Substitutions in a minibinder against UPF0102 protein DRQ02_05245

The binder covers a surface near the C-terminus of the bacterial UPF0102 protein DRQ02_05245, made up of an exposed strand edge, the end of a helix and neighbouring loops. All structures and effects on binding described here are computed estimates, and none has been measured.

Target sequence: MTDEGKQPVASDRKATGNRGEELAAKFLLRKGFRILERNYRSRRGEIDIIARKGKTLDFVEVKTDRTGRFGAPKGWVTLRKQRQIAKMASKYLQEKSLVGVDLRFDVIGISLREGKPEIEHIENAFWTPNGK

Starting binder, 73 residues: LRYLPGQPRRQRVNLMIVEPTLDAAWAHARRYARRHARENGYARVEVRHLDGPERNENGHPIYFFEFTVERAD

The two are predicted to dock like this:
Amino acid sequence: MTDEGKQPVASDRKATGNRGEELAAKFLLRKGFRILERNYRSRRGEIDIIARKGKTLDFVEVKTDRTGRFGAPKGWVTLRKQRQIAKMASKYLQEKSLVGVDLRFDVIGISLREGKPEIEHIENAFWTPNGK
Amino acid sequence: LRYLPGQPRRQRVNLMIVEPTLDAAWAHARRYARRHARENGYARVEVRHLDGPERNENGHPIYFFEFTVERAD
Repeated sequence: MTDEGKQPVASDRKATGNRGEELAAKFLLRKGFRILERNYRSRRGEIDIIARKGKTLDFVEVKTDRTGRFGAPKGWVTLRKQRQIAKMASKYLQEKSLVGVDLRFDVIGISLREGKPEIEHIENAFWTPNGK
Repeated sequence: LRYLPGQPRRQRVNLMIVEPTLDAAWAHARRYARRHARENGYARVEVRHLDGPERNENGHPIYFFEFTVERAD
């Protein structure tokens, strides 16, 4: 068998990520959000879920982990990713002609350890100042 | 008043608001901040415009606000 063309680690990551995103979407639905987009792409990157509840548009990053280790909210999404998501929000708003809304950036952490999945929802993860 | 365990005495929150004008964005920010304070047991609200409008082609402007809420003593 040749060493070419197969990435078993990548295949396992994709399957884990798909389960995590599905669980996150169901969680948001139970919280009263309507799912607008999944795997939204632009030239600036990708947003896992875009959801809406009332006037709030929620841009969601899903982190899925089999080890169950989740850091503090500020350690889950880099500042570079935060800026990318803000720029995509602007483009999405233009495409949909949305107005009269406020924007929120959330992280949903999914742990796929033995037994039941665990879900942690970190609301407003990007724009809440730390400290003072 | 109902305070959640671990809730800070003062909270600072950033907002991104999409409205056609700065005046509308201020109104939106104040409504949001007042609702947030009421829902979470805060009494004092201050709102500050940080930046914006940020514009893109054919899109509505985005305004950046900060609000601070404090518990009543």

Initially, binder M16 and V18 in strand 1 form backbone hydrogen bonds with target G100, V101 and L103, while the binder's helix 1 lies against target D102. Each trial makes one substitution in the template, the best design up to that point.

1. Carrying H28→T in helix 1, the modelled complex appears far less stable than the template. The histidine rests against target V101 and D102 and hydrogen-bonds to D102, whereas the variant cannot be placed reliably on the target. Threonine is probably too short to keep that bond, and its branched side chain is less suited to a helix.

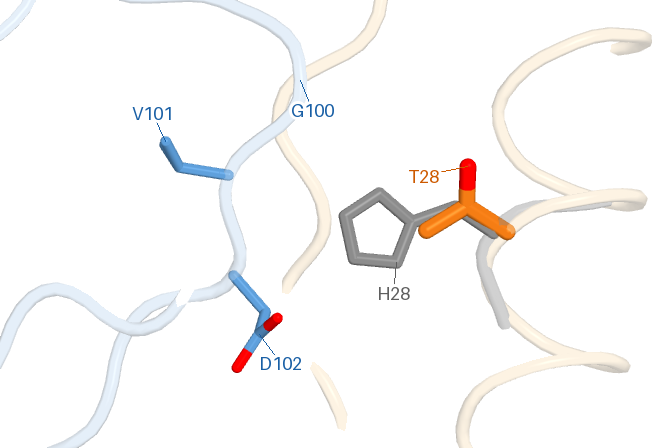
H28→T, overlaid on the template's pose near target G100, V101 and D102, with the old side chain gray, the new one orange and target residues blue. These views use one predicted model apiece and draw its polar contacts as dashes; a bond that most other predictions lack is treated as absent in the text.

2. In silico, R12→E in strand 1 should lower affinity for the target. The arginine hydrogen-bonds to the backbone of target K132, while the glutamate keeps no stable contact. A shorter, acidic side chain presumably cannot replace this long hydrogen-bond donor.

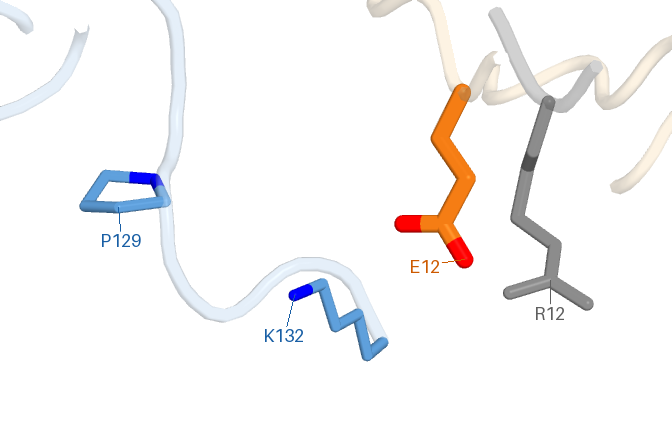
R12→E, with target P129 and K132.

3. F64→I in strand 3 is predicted to make the binder hold the target less well. The phenylalanine lies against target W127, and isoleucine loses that contact. Binder H28 newly touches target G100, but this apparently does not make up for the loss of a broad aromatic partner for the tryptophan.

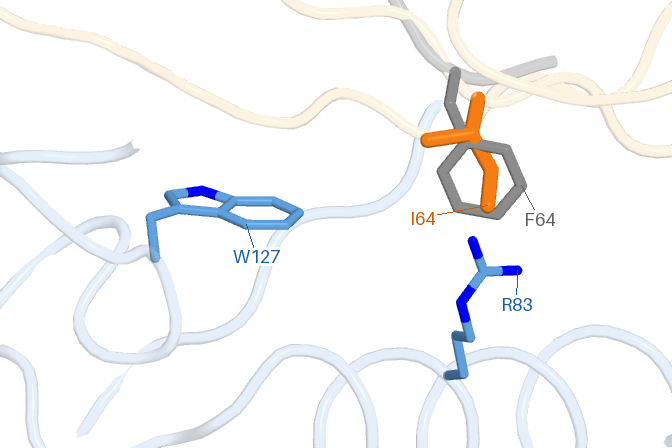
F64→I, with target R83 and W127.

4. For H60→R, in a binder loop, the predicted outcome is a large loss of affinity. The histidine sits against target V99, and with arginine the binding position becomes uncertain. A compact ring may suit this nonpolar spot better than a long, charged chain.

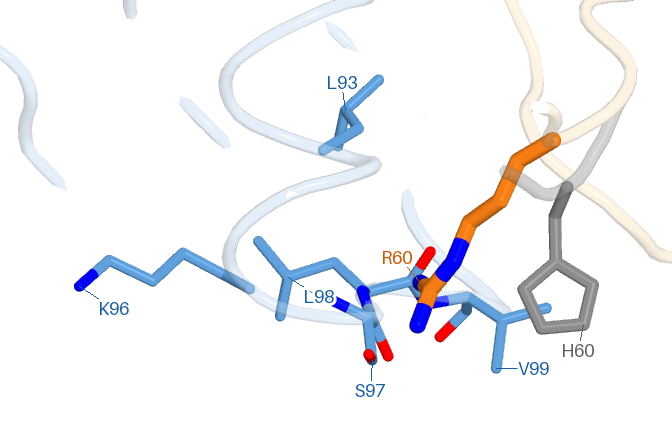
H60→R, overlaid on the template's pose near target L93, K96, S97, L98 and V99.

5. The binder bearing the loop substitution E54→D falls far below the template in the prediction. The glutamate has no persistent target contact, yet shortening it by one methylene leaves no dependable model of the complex. The contacts do not explain this result.

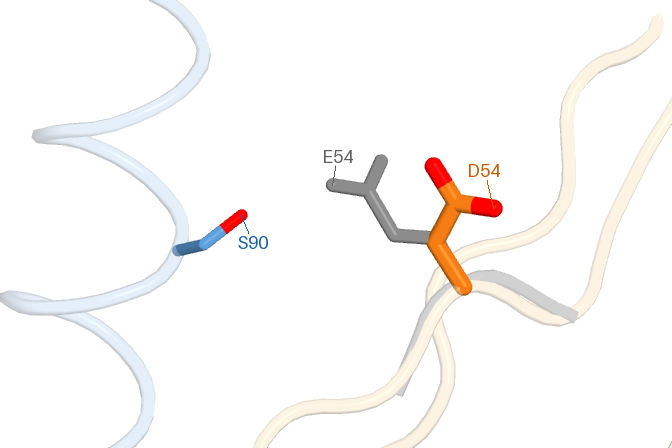
E54→D, overlaid on the template's pose near target S90.

6. The model suggests that P20→F, in the loop after strand 1, greatly loosens binding. The proline nestles against target V99, while the variant finds no well-defined position. Phenylalanine is also nonpolar, but it may be too bulky here, and it gives up proline's restraint on the backbone.

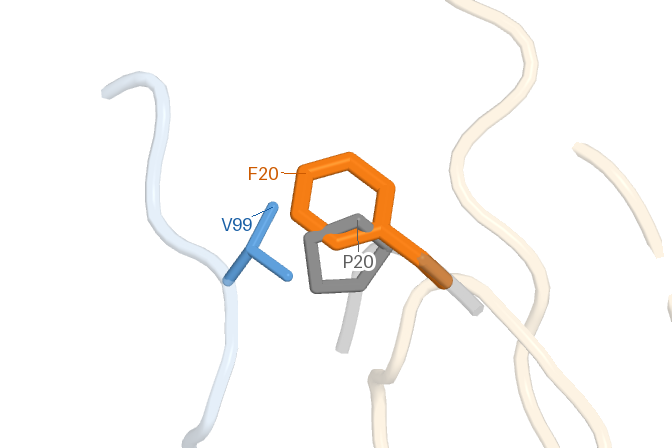
P20→F, with target V99.

7. With E19→Y in the same loop, the computed complex appears much less stable than the template. The glutamate only grazes target V99 and G100, but the tyrosine variant cannot be docked with confidence. Such light contacts do not account for the loss, which could reflect added bulk or the missing charge.

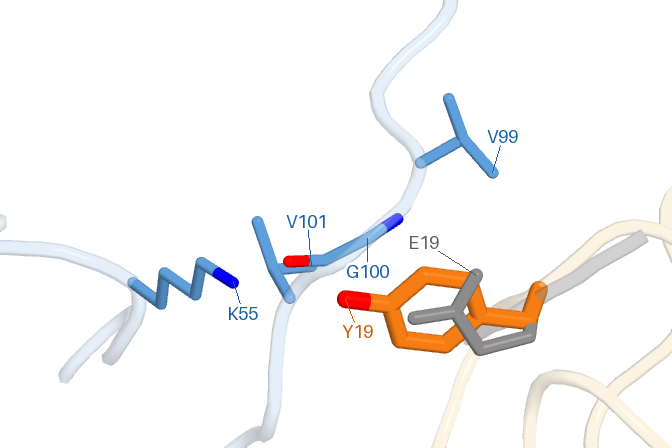
E19→Y, overlaid on the template's pose near target K55, V99, G100 and V101.

8. In silico, E19→T should sharply lower affinity. The glutamate's faint contact with target V99 and G100 again gives way to an unresolved binding position. Threonine is small and polar, so bulk alone cannot explain both results at this site.

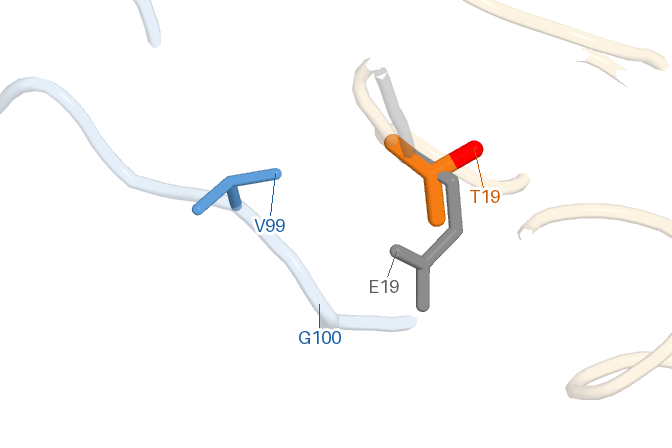
E19→T, overlaid on the template's pose near target V99 and G100.

9. E19→F is expected to make the binder hold the target far less well. A nonpolar ring might seem a match for target V99, which the glutamate brushes, but no reliable complex emerges. Like tyrosine and threonine, phenylalanine removes a negative charge, which may be the common cause.

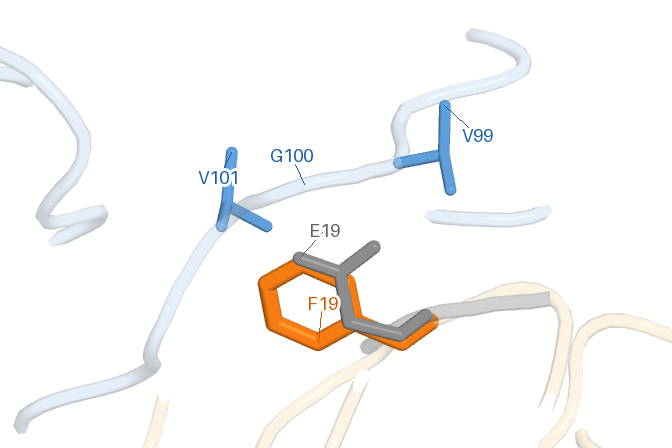
E19→F, overlaid on the template's pose near target V99, G100 and V101.

10. For N14→K in strand 1, the predicted outcome is a gain of affinity. The asparagine touches target W127 and hydrogen-bonds to its backbone, whereas lysine keeps only the packing. The binder also shifts: its E19 settles against target G100, its H28 reaches target K55, and its I62 leaves target S90. Lysine's long aliphatic stem and positive charge may suit the tryptophan ring, although the shift could contribute as well. This variant becomes the template.

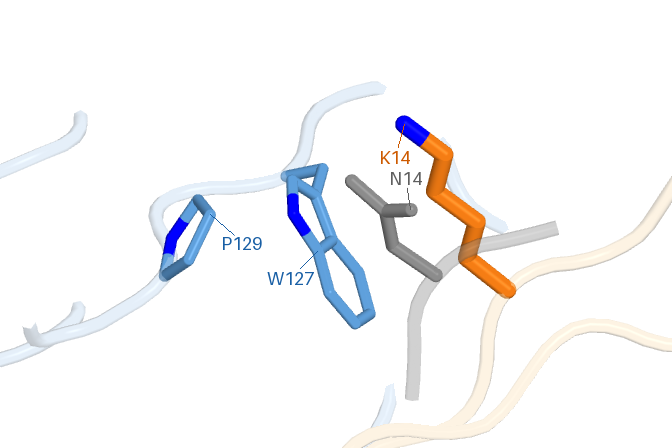
N14→K, with target W127 and P129.

11. The binder bearing H36→Y in helix 1 performs about like the template in the prediction. Neither ring makes a lasting target contact, consistent with a position outside the interface. The substitution is not carried forward.

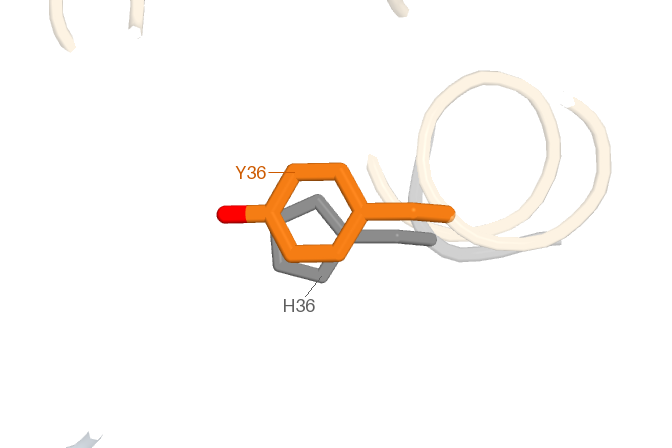
H36→Y, with no target residue close enough to be drawn.

12. The model suggests that N56→D, in a binder loop, greatly weakens binding. In the current template the asparagine only skims target S90 and L93, and the aspartate variant has no trustworthy placement. The two side chains are similar in size, so the new charge or the loss of the amide donor may be responsible.

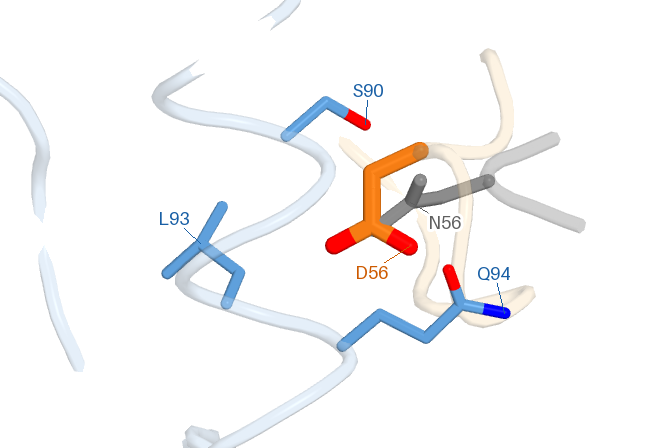
N56→D, overlaid on the template's pose near target S90, L93 and Q94.

13. Carrying M16→F in strand 1, the modelled complex appears far less stable than the template. Both residues form a backbone hydrogen bond with target L103 and lie against target L103, F105 and W127, and phenylalanine additionally reaches target T128. No lost contact explains the decline. Flexible methionine may fit this hydrophobic patch with less strain than a rigid ring.

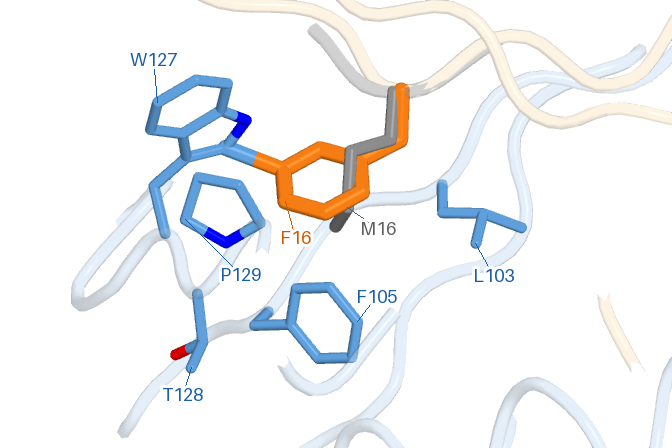
M16→F, with target L103, F105, W127, T128 and P129.

14. In silico, Y32→K in helix 1 should raise affinity for the target. The tyrosine simply leans on target D102. Lysine keeps that contact, adds a salt bridge to D102 and hydrogen-bonds to target T56, while binder L50 in strand 2 comes to rest on target W127. Pairing a positive side chain with the aspartate is the likely source of the gain. This variant, which retains K14, becomes the template.

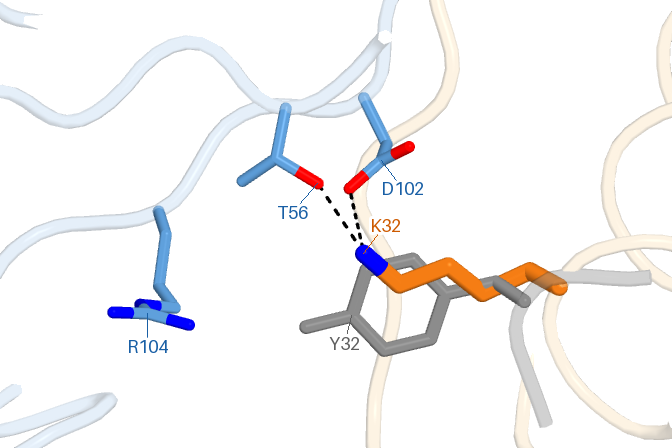
Y32→K, with target T56, D102 and R104.

15. E19→Q is predicted to make the binder hold the target much less well. The loop glutamate now sits against target G100, and the glutamine variant has no settled position. Glutamine nearly preserves the shape but lacks the charge, as do all the replacements tried here. The carboxylate therefore probably matters, although the contacts reveal no charged partner on the target.

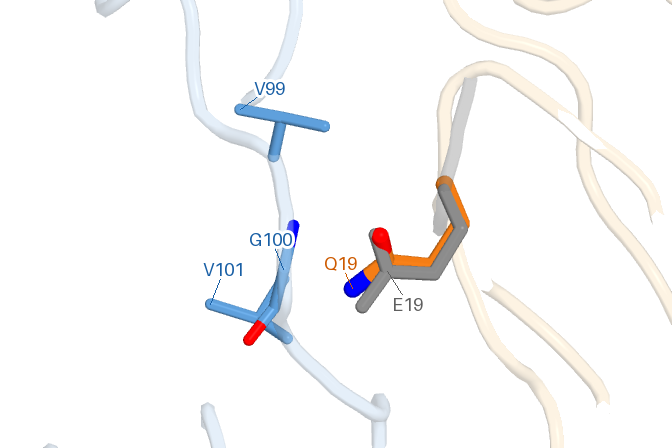
E19→Q, overlaid on the template's pose near target V99, G100 and V101.

16. For K32→A in helix 1, the predicted outcome is a large loss of affinity. Alanine cannot supply the lysine's salt bridge to target D102 or its hydrogen bond to target T56, and the complex is no longer modelled reliably. Tyrosine and lysine both reach D102, which suggests that length matters here as well as charge.

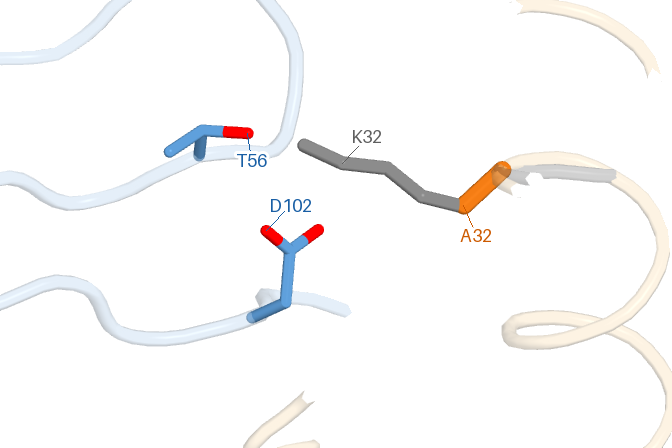
K32→A, overlaid on the template's pose near target T56 and D102.

The best design overall is that of trial 14, which carries N14→K and Y32→K. It is predicted to bind far better than the starting binder, and its interface is modelled with confidence.

Final binder: LRYLPGQPRRQRVKLMIVEPTLDAAWAHARRKARRHARENGYARVEVRHLDGPERNENGHPIYFFEFTVERAD

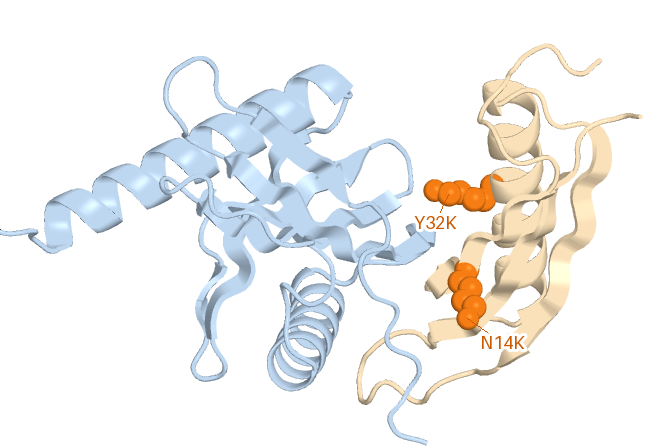
The whole final complex, with the target pale blue, the binder pale orange and the side chains that differ from the start as orange spheres.

The predictions favor a binder that pairs its backbone with target G100, V101 and L103 and covers the adjoining nonpolar surface. Binder V18 does both, contacting target L93, V101 and L103, and binder position 16 prefers flexible methionine to phenylalanine against target L103, F105 and W127. That tryptophan is best served by an aromatic ring at binder position 64 and lysine at 14, with binder L50 alongside. Target D102 favors partners that can reach and bond to it, namely histidine at binder position 28 and lysine at 32. Target V99 suits the compact rings of binder P20 and H60.

The predictions argue against short side chains at binder positions 28 and 32, larger ones at 20 and 60, and acidic replacements for binder R12 or N56. They also favor keeping the glutamates at binder positions 19 and 54, where even conservative substitutions are costly despite little or no target contact in the templates tested.